Biochemist: Our target is translation initiation factor IF-3, from bacteria.
Target sequence: MTIKHLRVNHQISAPTVRLVDEAQEQLGIMGLSKALTIAQEKGMDLIEVSPKANPPVCKVMDYGKYIYQLKKAEQKQKKGSKKAEVKGIRLSMRTDVGDMNVKIKKAREFLGEGNSLKVQLMFKGREIVHRELGFEKIRVFRDALLDIGKVDLEPKMQGYMITMMVSPSR
Starting binder, 81 residues: QIILSKDDDISLFEFELEGWGEMWADEIEANPELRAKADEIYRKAGEVLAEMRAGSGAEAFILSTEMEALAYDLQKLLNAQ

In silico complex, binder last:
């Protein structure tokens, strides 16, 4: 893998770019000169992270820090952690008591096997207006796991879903 | 907190993609323009998965940034429905 062909700042030739900030926030599609100005105002670099995209994607970030992120991503993939897998479980506002119990049983099986969980309750359309009911539902799910699991991330809104992370207690 | 492995990254990536597709299936199916944009996202997701399976973490990271940008654009259109 070669990382050294990234264009930075005035090396970028594309007239229009999509700009993303360090926190992954989309700043939109804009002219190159505006993107350069934004990077300069933040005291950072403009990095053409995806030249093949249309328009090319650029990131506002310190160059050395970005290169470090790429190297960490590469090391993580090659190293491959085998300690514990993370299994996904999805709930919805329409999940009834019976479906909930089936998913709790599956969650308990995953934890018993040494896996961690990523539990998501997904809202569709206007359901998000009633997000507190969603929190109540995922907390019922959480509480059913506390004897064998440790909550690494308490239920938290992430976009159109509530996310919780649980690891085995043992 | 949670340590992700190569297999976990792939499994979680597929899980997140499945959830997103499930959330917006009706809206995407009903509108050919949204469907075309969703297909572009799914094609990019395939490229990300291929790099993950090949052990190319840096390239997968770059491609996922592209995919997130496409998803953001489509999500704005979906929210405007």
């Amino acid at each position: 893998m070669t990382i050294k062909h990234l264009r930075v700042n005035h090396q970028i030739s594309a007239p229009t770019v999509r700009l993303v900030d360090e926190a992954q926030e989309q700043l939109g599609i804009m002219g190159l000169s505006k993107a350069l100005t934004i990077a300069q105002e933040k005291g950072m670099d403009l990095i053409e992270v995806s030249p093949k995209a249309n328009p090319p994607v650029c990131k506002v970030m310190d160059y050395g820090k970005y290169i470090y992120q790429l190297k960490k991503a590469e090391q993580k993939q090659k190293k491959g952690s085998k300690k514990a897998e993370v299994k996904g479980i999805r709930l919805s506002m329409r999940t009834d008591v019976g479906d909930m119990n089936v998913k709790i049983k599956k969650a308990r099986e995953f934890l018993g096997e040494g896996n961690s969980l990523k539990v998501q309750l997904m809202f569709k359309g206007r359901e998000i207006v009633h997000r507190e009911l969603g929190f109540e539902k995922i907390r019922v799910f959480r509480d059913a796991l506390l004897d064998i699991g440790k909550v690494d991330l308490e239920p938290k809104m992430q976009g159109y879903m509530i996310t919780m992370m649980v690891s085995p207690s043992r | 907190q949670i340590i992700l492995s190569k297999d976990d990254d792939i499994s979680l990536f597929e899980f997140e993609l499945e959830g997103w597709g499930e959330m917006w299936a009706d809206e995407i199916e009903a509108n050919p323009e949204l469907r075309a944009k969703a297909d572009e996202i799914y094609r990019k997701a395939g490229e990300v998965l291929a790099e993950m399976r090949a052990g190319s973490g840096a390239e997968a990271f770059i491609l996922s940034t592209e995919m997130e940008a496409l998803a953001y654009d489509l999500q704005k259109l979906l929210n405007a429905q």
Every structure and outcome we discuss is a computer prediction, and none has been tested at the bench. First round: E68M, on the binder's helix 3. Is its effect on affinity positive, negative or null?

Structural biologist: Positive, by prediction: a plain improvement, so E68M becomes the current lead. The contacts don't explain it. Glu68 hydrogen-bonds to the target's Gln24, while Met68 makes only slight contact with the target's Gln24 and Gln26. Elsewhere, the binder's Glu16 now rests against the target's Gln120, and its Ala58 against the target's Glu74, but those are small changes.

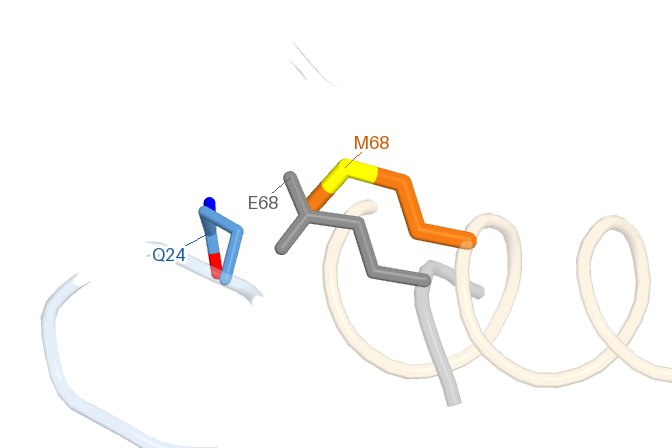
Close-up of E68M, with the old side chain in gray, the new one in orange and the target's Gln24 in blue. The close-ups each come from a single predicted structure, whose polar contacts are dashed; only those that persist from model to model count as bonds in the text.

Biochemist: Next, M68E/L70I, both on helix 3. How does the pair alter the way the binder recognises the target?

Structural biologist: Recognition improves, and the predicted gain is large, so the pair is carried forward. Glu68 is back, hydrogen-bonded to the target's Gln24 and lying against it. Position 70 has no lasting contact with the target as Leu or as Ile.

Biochemist: So which swap earns the gain?

Structural biologist: M68E alone would just recreate the starting design, which is predicted to be weaker than the E68M lead. So L70I has to matter, at least alongside Glu68. How it helps isn't visible at the interface. The binder's Ile3 does gain contacts with the target's Gln69 and Ala73, while its Leu4 loses a backbone hydrogen bond to the target's Lys76.

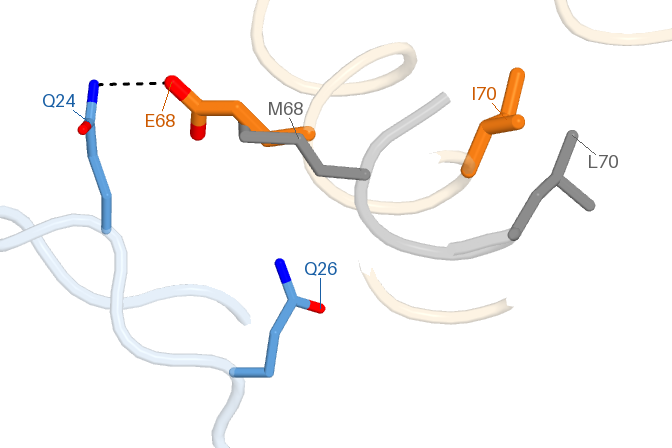
Close-up of M68E/L70I, with the target's Gln24 and Gln26 drawn.

Biochemist: Now M23L/E40A, on helices 1 and 2. Is that something I'd regret ordering, binding-wise?

Structural biologist: Not really; predicted binding is about unchanged, and the current lead stays. Met23 sits against the target's Met122 and Lys124, and its backbone hydrogen-bonds to Lys124. Leu23 keeps that bond and the Lys124 contact but loses Met122. One greasy side chain replaces another, which probably explains the small effect. Residue 40 doesn't reach the target before or after.

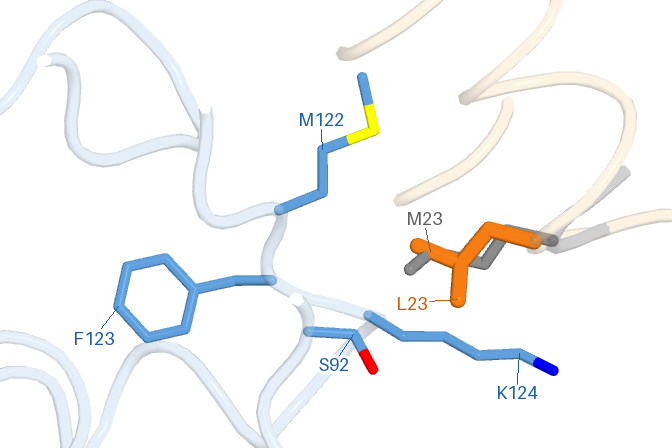
Close-up of M23L, with the target's Ser92, Met122, Phe123 and Lys124 drawn.

Biochemist: Then G57M/A58Y, at the start of helix 3. An upgrade over the current lead for binding?

Structural biologist: No, it's a large predicted downgrade, and it is dropped. In the lead, Gly57 and Ala58 both make backbone hydrogen bonds to the target's Glu74, and Ala58 also touches the target's Leu70. With the swaps, both bonds vanish. Met57 leans on the target's Gln77, and Tyr58 finds the target's Ile3, Lys4 and Leu70, but the whole binder shifts. My inference is that these bulky side chains don't fit where small ones let the backbone come close. The pair can't say which one does more harm.

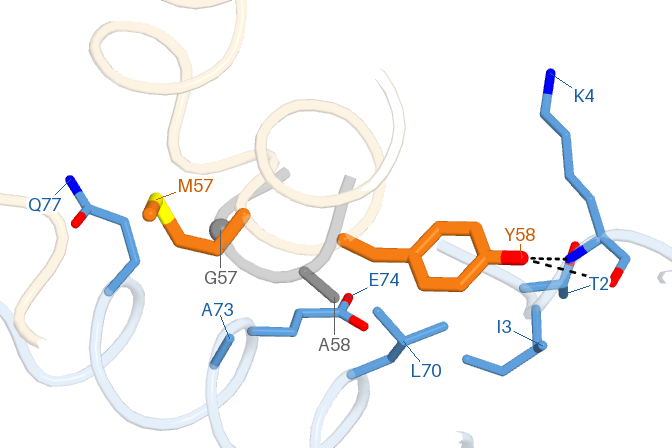
Close-up of G57M/A58Y, with the target's Thr2, Ile3, Lys4, Leu70, Ala73, Glu74 and Gln77 drawn.

Biochemist: One residue along, E59H. Is binding to the target preserved in that variant?

Structural biologist: No, it's predicted to be much reduced, and the lead stands. Glu59 touches the target's Thr2, and His59 has no lasting contact. The binder's Glu68 also loses its contact with Gln24 of the target. Those losses look too small for so large a drop, so the contacts leave it largely unexplained.

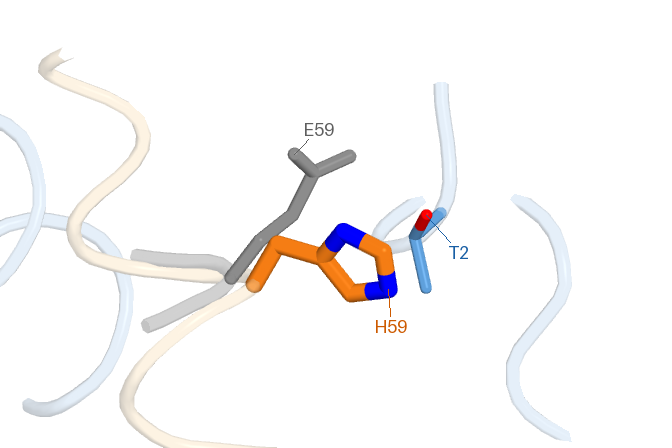
Close-up of E59H, with the target's Thr2 drawn.

Biochemist: Now N79A, near the end of helix 3. Positive, negative or null for affinity?

Structural biologist: Null, as far as the prediction can tell, so it isn't adopted. The Asn79 side chain hydrogen-bonds to the backbone of the target's Gly125 and rests on the target's Tyr160. Ala79 gives up the bond but keeps the Tyr160 contact. That polar bond seems to add little here.

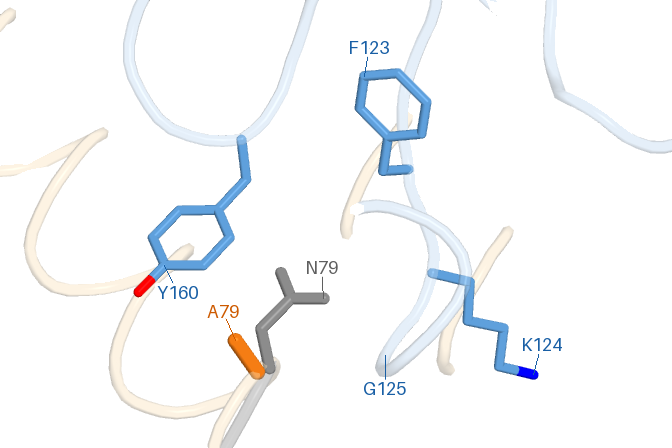
Close-up of N79A, with the target's Phe123, Lys124, Gly125 and Tyr160 drawn.

Biochemist: E22L/K76N, on helices 1 and 3. How does it alter recognition of the target?

Structural biologist: Recognition worsens, by a wide margin in the prediction, and the pair is rejected. Glu22 forms a salt bridge with the target's Arg90. Leu22 only grazes Arg90, Met122 and Lys124, and the binder settles in a shifted pose. Position 76 has a slight contact with the target's Tyr160 either way. The likely reason is that leucine has no charge to pair with arginine, though the two swaps came together and K76N isn't cleared.

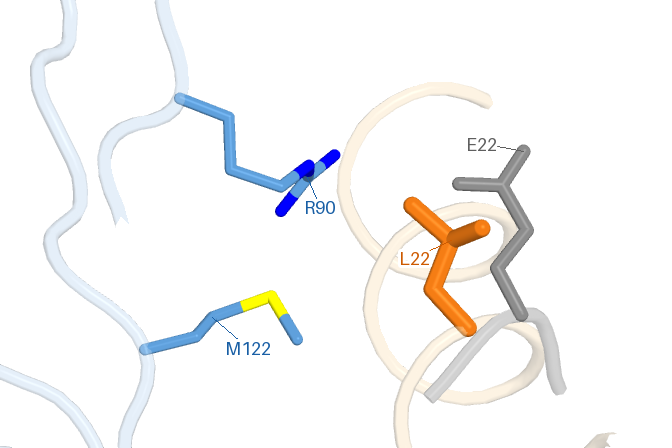
Close-up of E22L, with the old binder laid onto the new pose and the target's Arg90 and Met122 drawn.

Biochemist: At the other end of the binder, L4D/K6N. Would I regret ordering it?

Structural biologist: Probably; predicted binding gets far worse, and the lead is kept. Leu4 lightly touches the target's Lys76, Val86 and Met165, whereas Asp4 has no lasting contact. Lys6 lies against the target's Gln77, while Asn6 only brushes Lys76. The pose shifts again, and the binder's Ile2 and Ile3 lose contacts with the target's Met165 and Gln69. Putting a charge where a greasy residue sat is a plausible cause, but the shorter Asn6 may share the blame.

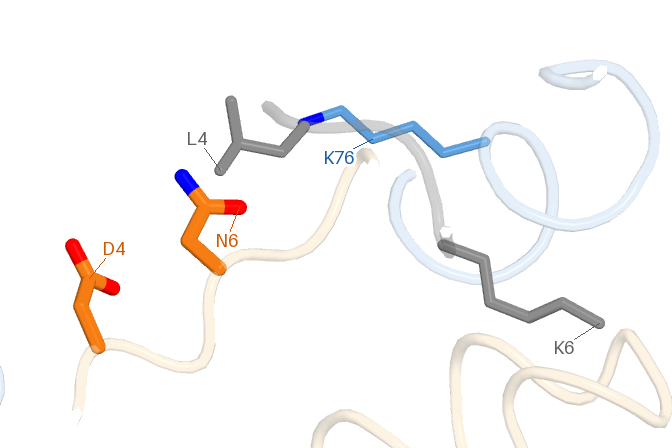
Close-up of L4D/K6N, with the old binder laid onto the new pose and the target's Lys76 drawn.

Biochemist: I62M/Y72G, both on helix 3. Is it an upgrade over the current lead?

Structural biologist: No, it's a sideways move in the prediction, so nothing changes hands. Met62 holds the same three target residues as Ile62: Leu6, Val49 and Leu70. Tyr72 contacts the target's Gln26, Gly159 and Tyr160, and Gly72 loses all of that. The binder's Glu68 also trades its hydrogen bond to the target's Gln24 for one to Gln158. Losing an aromatic ring at no visible cost suggests that Tyr72 contributes little, unless Met62 is compensating.

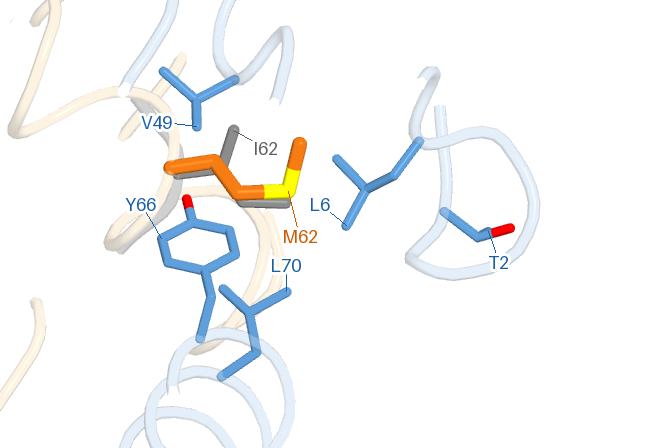
Close-up of I62M, with the target's Thr2, Leu6, Val49, Tyr66 and Leu70 drawn.

Biochemist: M23E/I62A revisits two of those positions. Is binding preserved?

Structural biologist: Yes, essentially preserved in the prediction, with no gain to carry forward. Glu23 leaves the target's Met122 and Lys124 side chains but forms a salt bridge with the target's Arg94, and the backbone bond to Lys124 survives. Ala62 is left with slight contact to the target's Val49 and Tyr66. The new charge pairing may offset the lost greasy contact, though two swaps at once can't prove it.

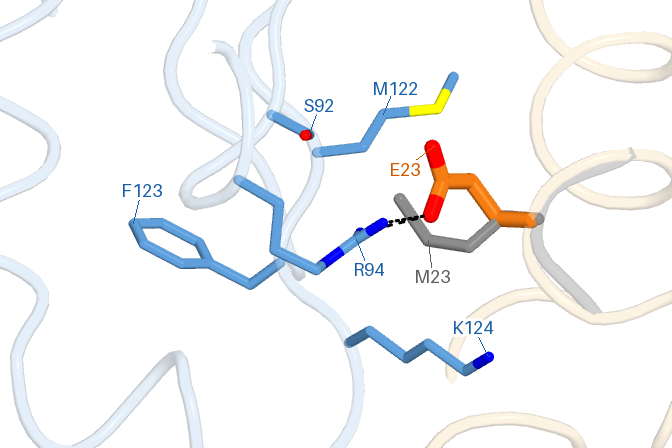
Close-up of M23E, with the target's Ser92, Arg94, Met122, Phe123 and Lys124 drawn.

Biochemist: E16K/E59P, on helices 1 and 3. Positive, negative or null?

Structural biologist: Negative, and strongly so by prediction; the lead stays. Glu16 lies against the target's Met122 and Met161, and Glu59 against its Thr2. For the variant, the model can't settle on a reliable placement, so there are no new contacts to interpret. Proline tends to disrupt a helix, which may be part of it, but the pair doesn't separate that from the charge reversal at 16.

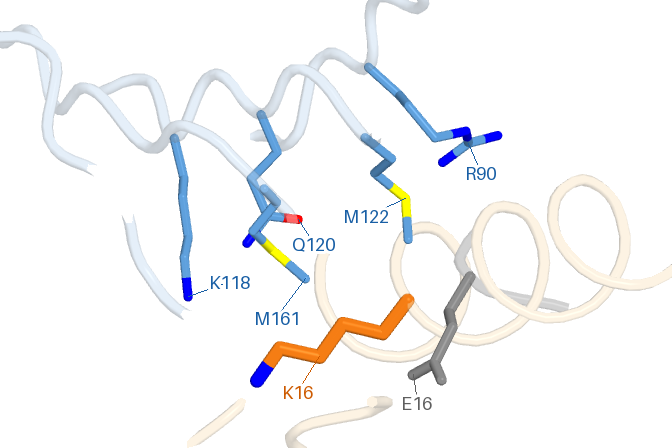
Close-up of E16K, with the target's Arg90, Lys118, Gln120, Met122 and Met161 drawn.

Biochemist: D7Y, a single swap early in helix 1. How does recognition change?

Structural biologist: It worsens, with a large predicted loss, so D7Y is discarded. Asp7 has no lasting contact with the target, and Tyr7 comes only marginally near the target's Gln77. Yet the binder shifts: its Asp8 now pairs with the target's Lys76 and its Glu16 with Lys118, while Ile2 and Ile3 lose target contacts. The swap is clearly responsible, being alone, but the contacts don't show why.

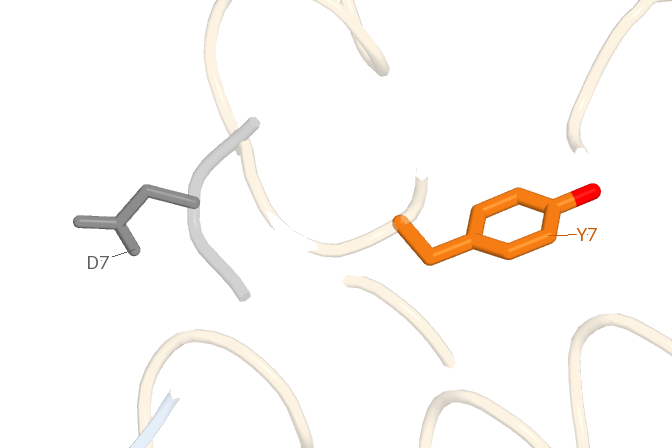
Close-up of D7Y, with the old binder laid onto the new pose and no target residue close enough to be drawn.

Biochemist: Y72F, then. Any regrets if I ordered that?

Structural biologist: Not really; predicted binding is about the same, and the lead is unchanged. Phe72 keeps all three of Tyr72's target neighbours, Gln26, Gly159 and Tyr160. The only thing removed is the hydroxyl, which evidently isn't needed in the model.

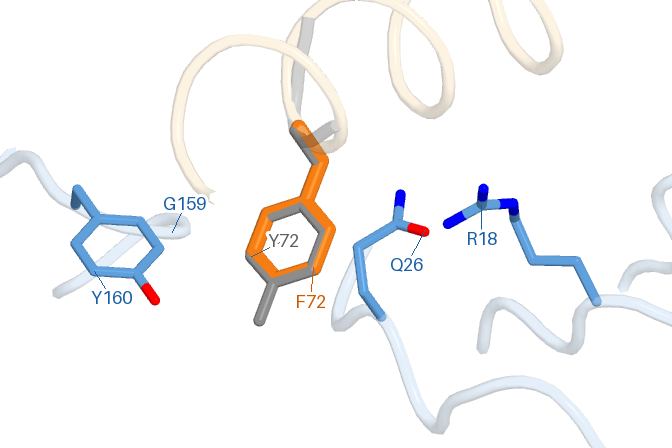
Close-up of Y72F, with the target's Arg18, Gln26, Gly159 and Tyr160 drawn.

Biochemist: A69V/N79M, both on helix 3. Upgrade or not?

Structural biologist: Yes, it's a plain predicted upgrade, and it becomes the current lead. Ala69 touches the target's Arg18, and Val69 adds the target's Val57. Asn79 gives up its hydrogen bond to Gly125, but Met79 spreads over the target's Lys124, Gly125, Ile128 and Tyr160. More greasy surface in contact is the likely reason, though the credit can't be split between the two.

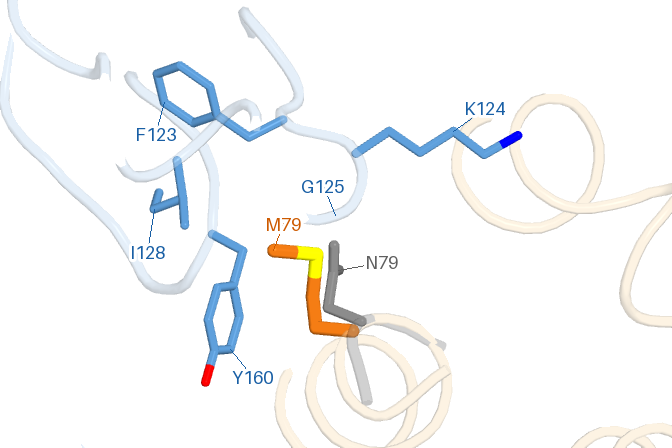
Close-up of N79M, with the target's Phe123, Lys124, Gly125, Ile128 and Tyr160 drawn.

Biochemist: On that new lead, L4A/E16R. Is binding preserved?

Structural biologist: No, it's reduced in the prediction, plainly rather than drastically, and the pair is dropped. Ala4 keeps light contact with the target's Lys76 and Val86 but loses Met165. Arg16 still rests on the target's Met122 and Met161, as Glu16 does. Two hydrogen bonds disappear elsewhere, from the binder's Glu68 to Gln24 and from its Gln75 to the backbone of Tyr160. A positive charge near the target's Arg90 is a plausible problem, but L4A may contribute.

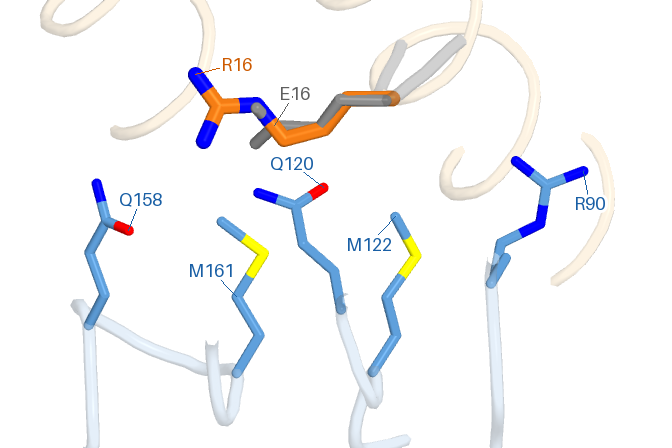
Close-up of E16R, with the target's Arg90, Gln120, Met122, Gln158 and Met161 drawn.

Biochemist: G57P/E68D, on helix 3. What is the effect on affinity?

Structural biologist: Negative, with a large predicted drop, so the A69V/N79M lead stands. Pro57 gains contact with the target's Ala73, Glu74 and Gln77 but loses Gly57's backbone hydrogen bond to Glu74. Asp68, a shorter acid, no longer bonds to the target's Gln24 and only skims it and Gln26. The pose shifts too. Added contact at 57 apparently doesn't make up for the lost bonds, though the swaps can't be told apart.

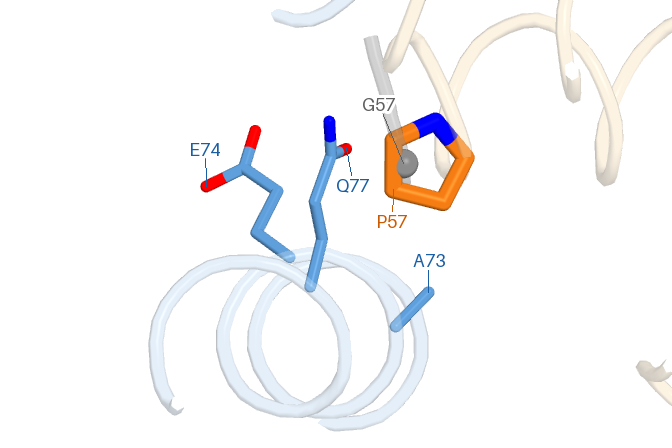
Close-up of G57P, with the target's Ala73, Glu74 and Gln77 drawn.

Biochemist: So where does that leave the design?

Structural biologist: With the A69V/N79M lead as the overall best, predicted to be far better than the start. It differs from the start by L70I, A69V and N79M.
Final binder: QIILSKDDDISLFEFELEGWGEMWADEIEANPELRAKADEIYRKAGEVLAEMRAGSGAEAFILSTEMEVIAYDLQKLLMAQ

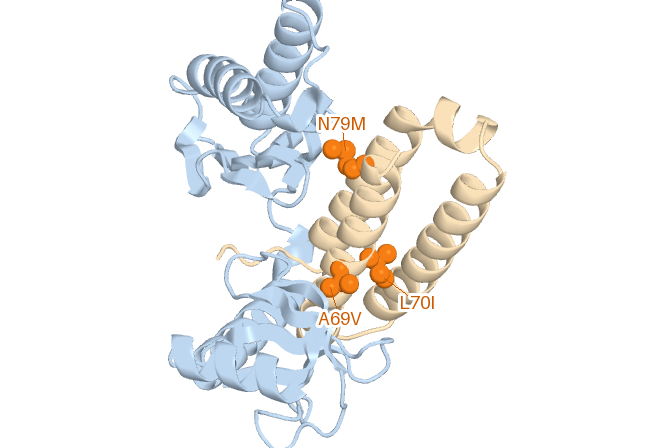
The whole final complex, with the target in pale blue, the binder in pale orange and the side chains that differ from the start as orange spheres.

Biochemist: What does this target want from a binder, then?

Structural biologist: On helix 1, the model favors greasy and aromatic side chains at Leu12, Phe15 and Trp20, facing target residues such as Val86, Ile89, Met122 and Met161. On helix 3, Phe61 fills a similar role against the target's Tyr66, Leu70 and Ala73. No swap tests those four, so they rest on modelled contacts alone. Greasy side chains at 69 and 79 are favored as a pair.

Biochemist: And the charges?

Structural biologist: The target offers basic residues, so acids suit it: Glu22 with Arg90, Glu27 with Lys124, Asp73 with Arg18. Only Glu22 is tested, and its loss coincides with a large predicted drop. Keep Glu16 as well, since both Lys and Arg there sit in losing pairs. Position 68 is less clear: Met helps in the starting design, yet the best design carries Glu.

Biochemist: What should I avoid?

Structural biologist: Bulk or proline at Gly57, and bulk at Ala58, where backbone bonds to the target's Glu74 are at stake. Leave Glu59 alone, because His is harmful by itself and Pro is in a failing pair. Leave Asp7 too, since Tyr there is costly. Leu4 is best kept greasy and full-sized, with the caveat that Asp and Ala were both tried alongside other swaps. Positions 23, 62 and 72 look forgiving, so they are the safer places to vary.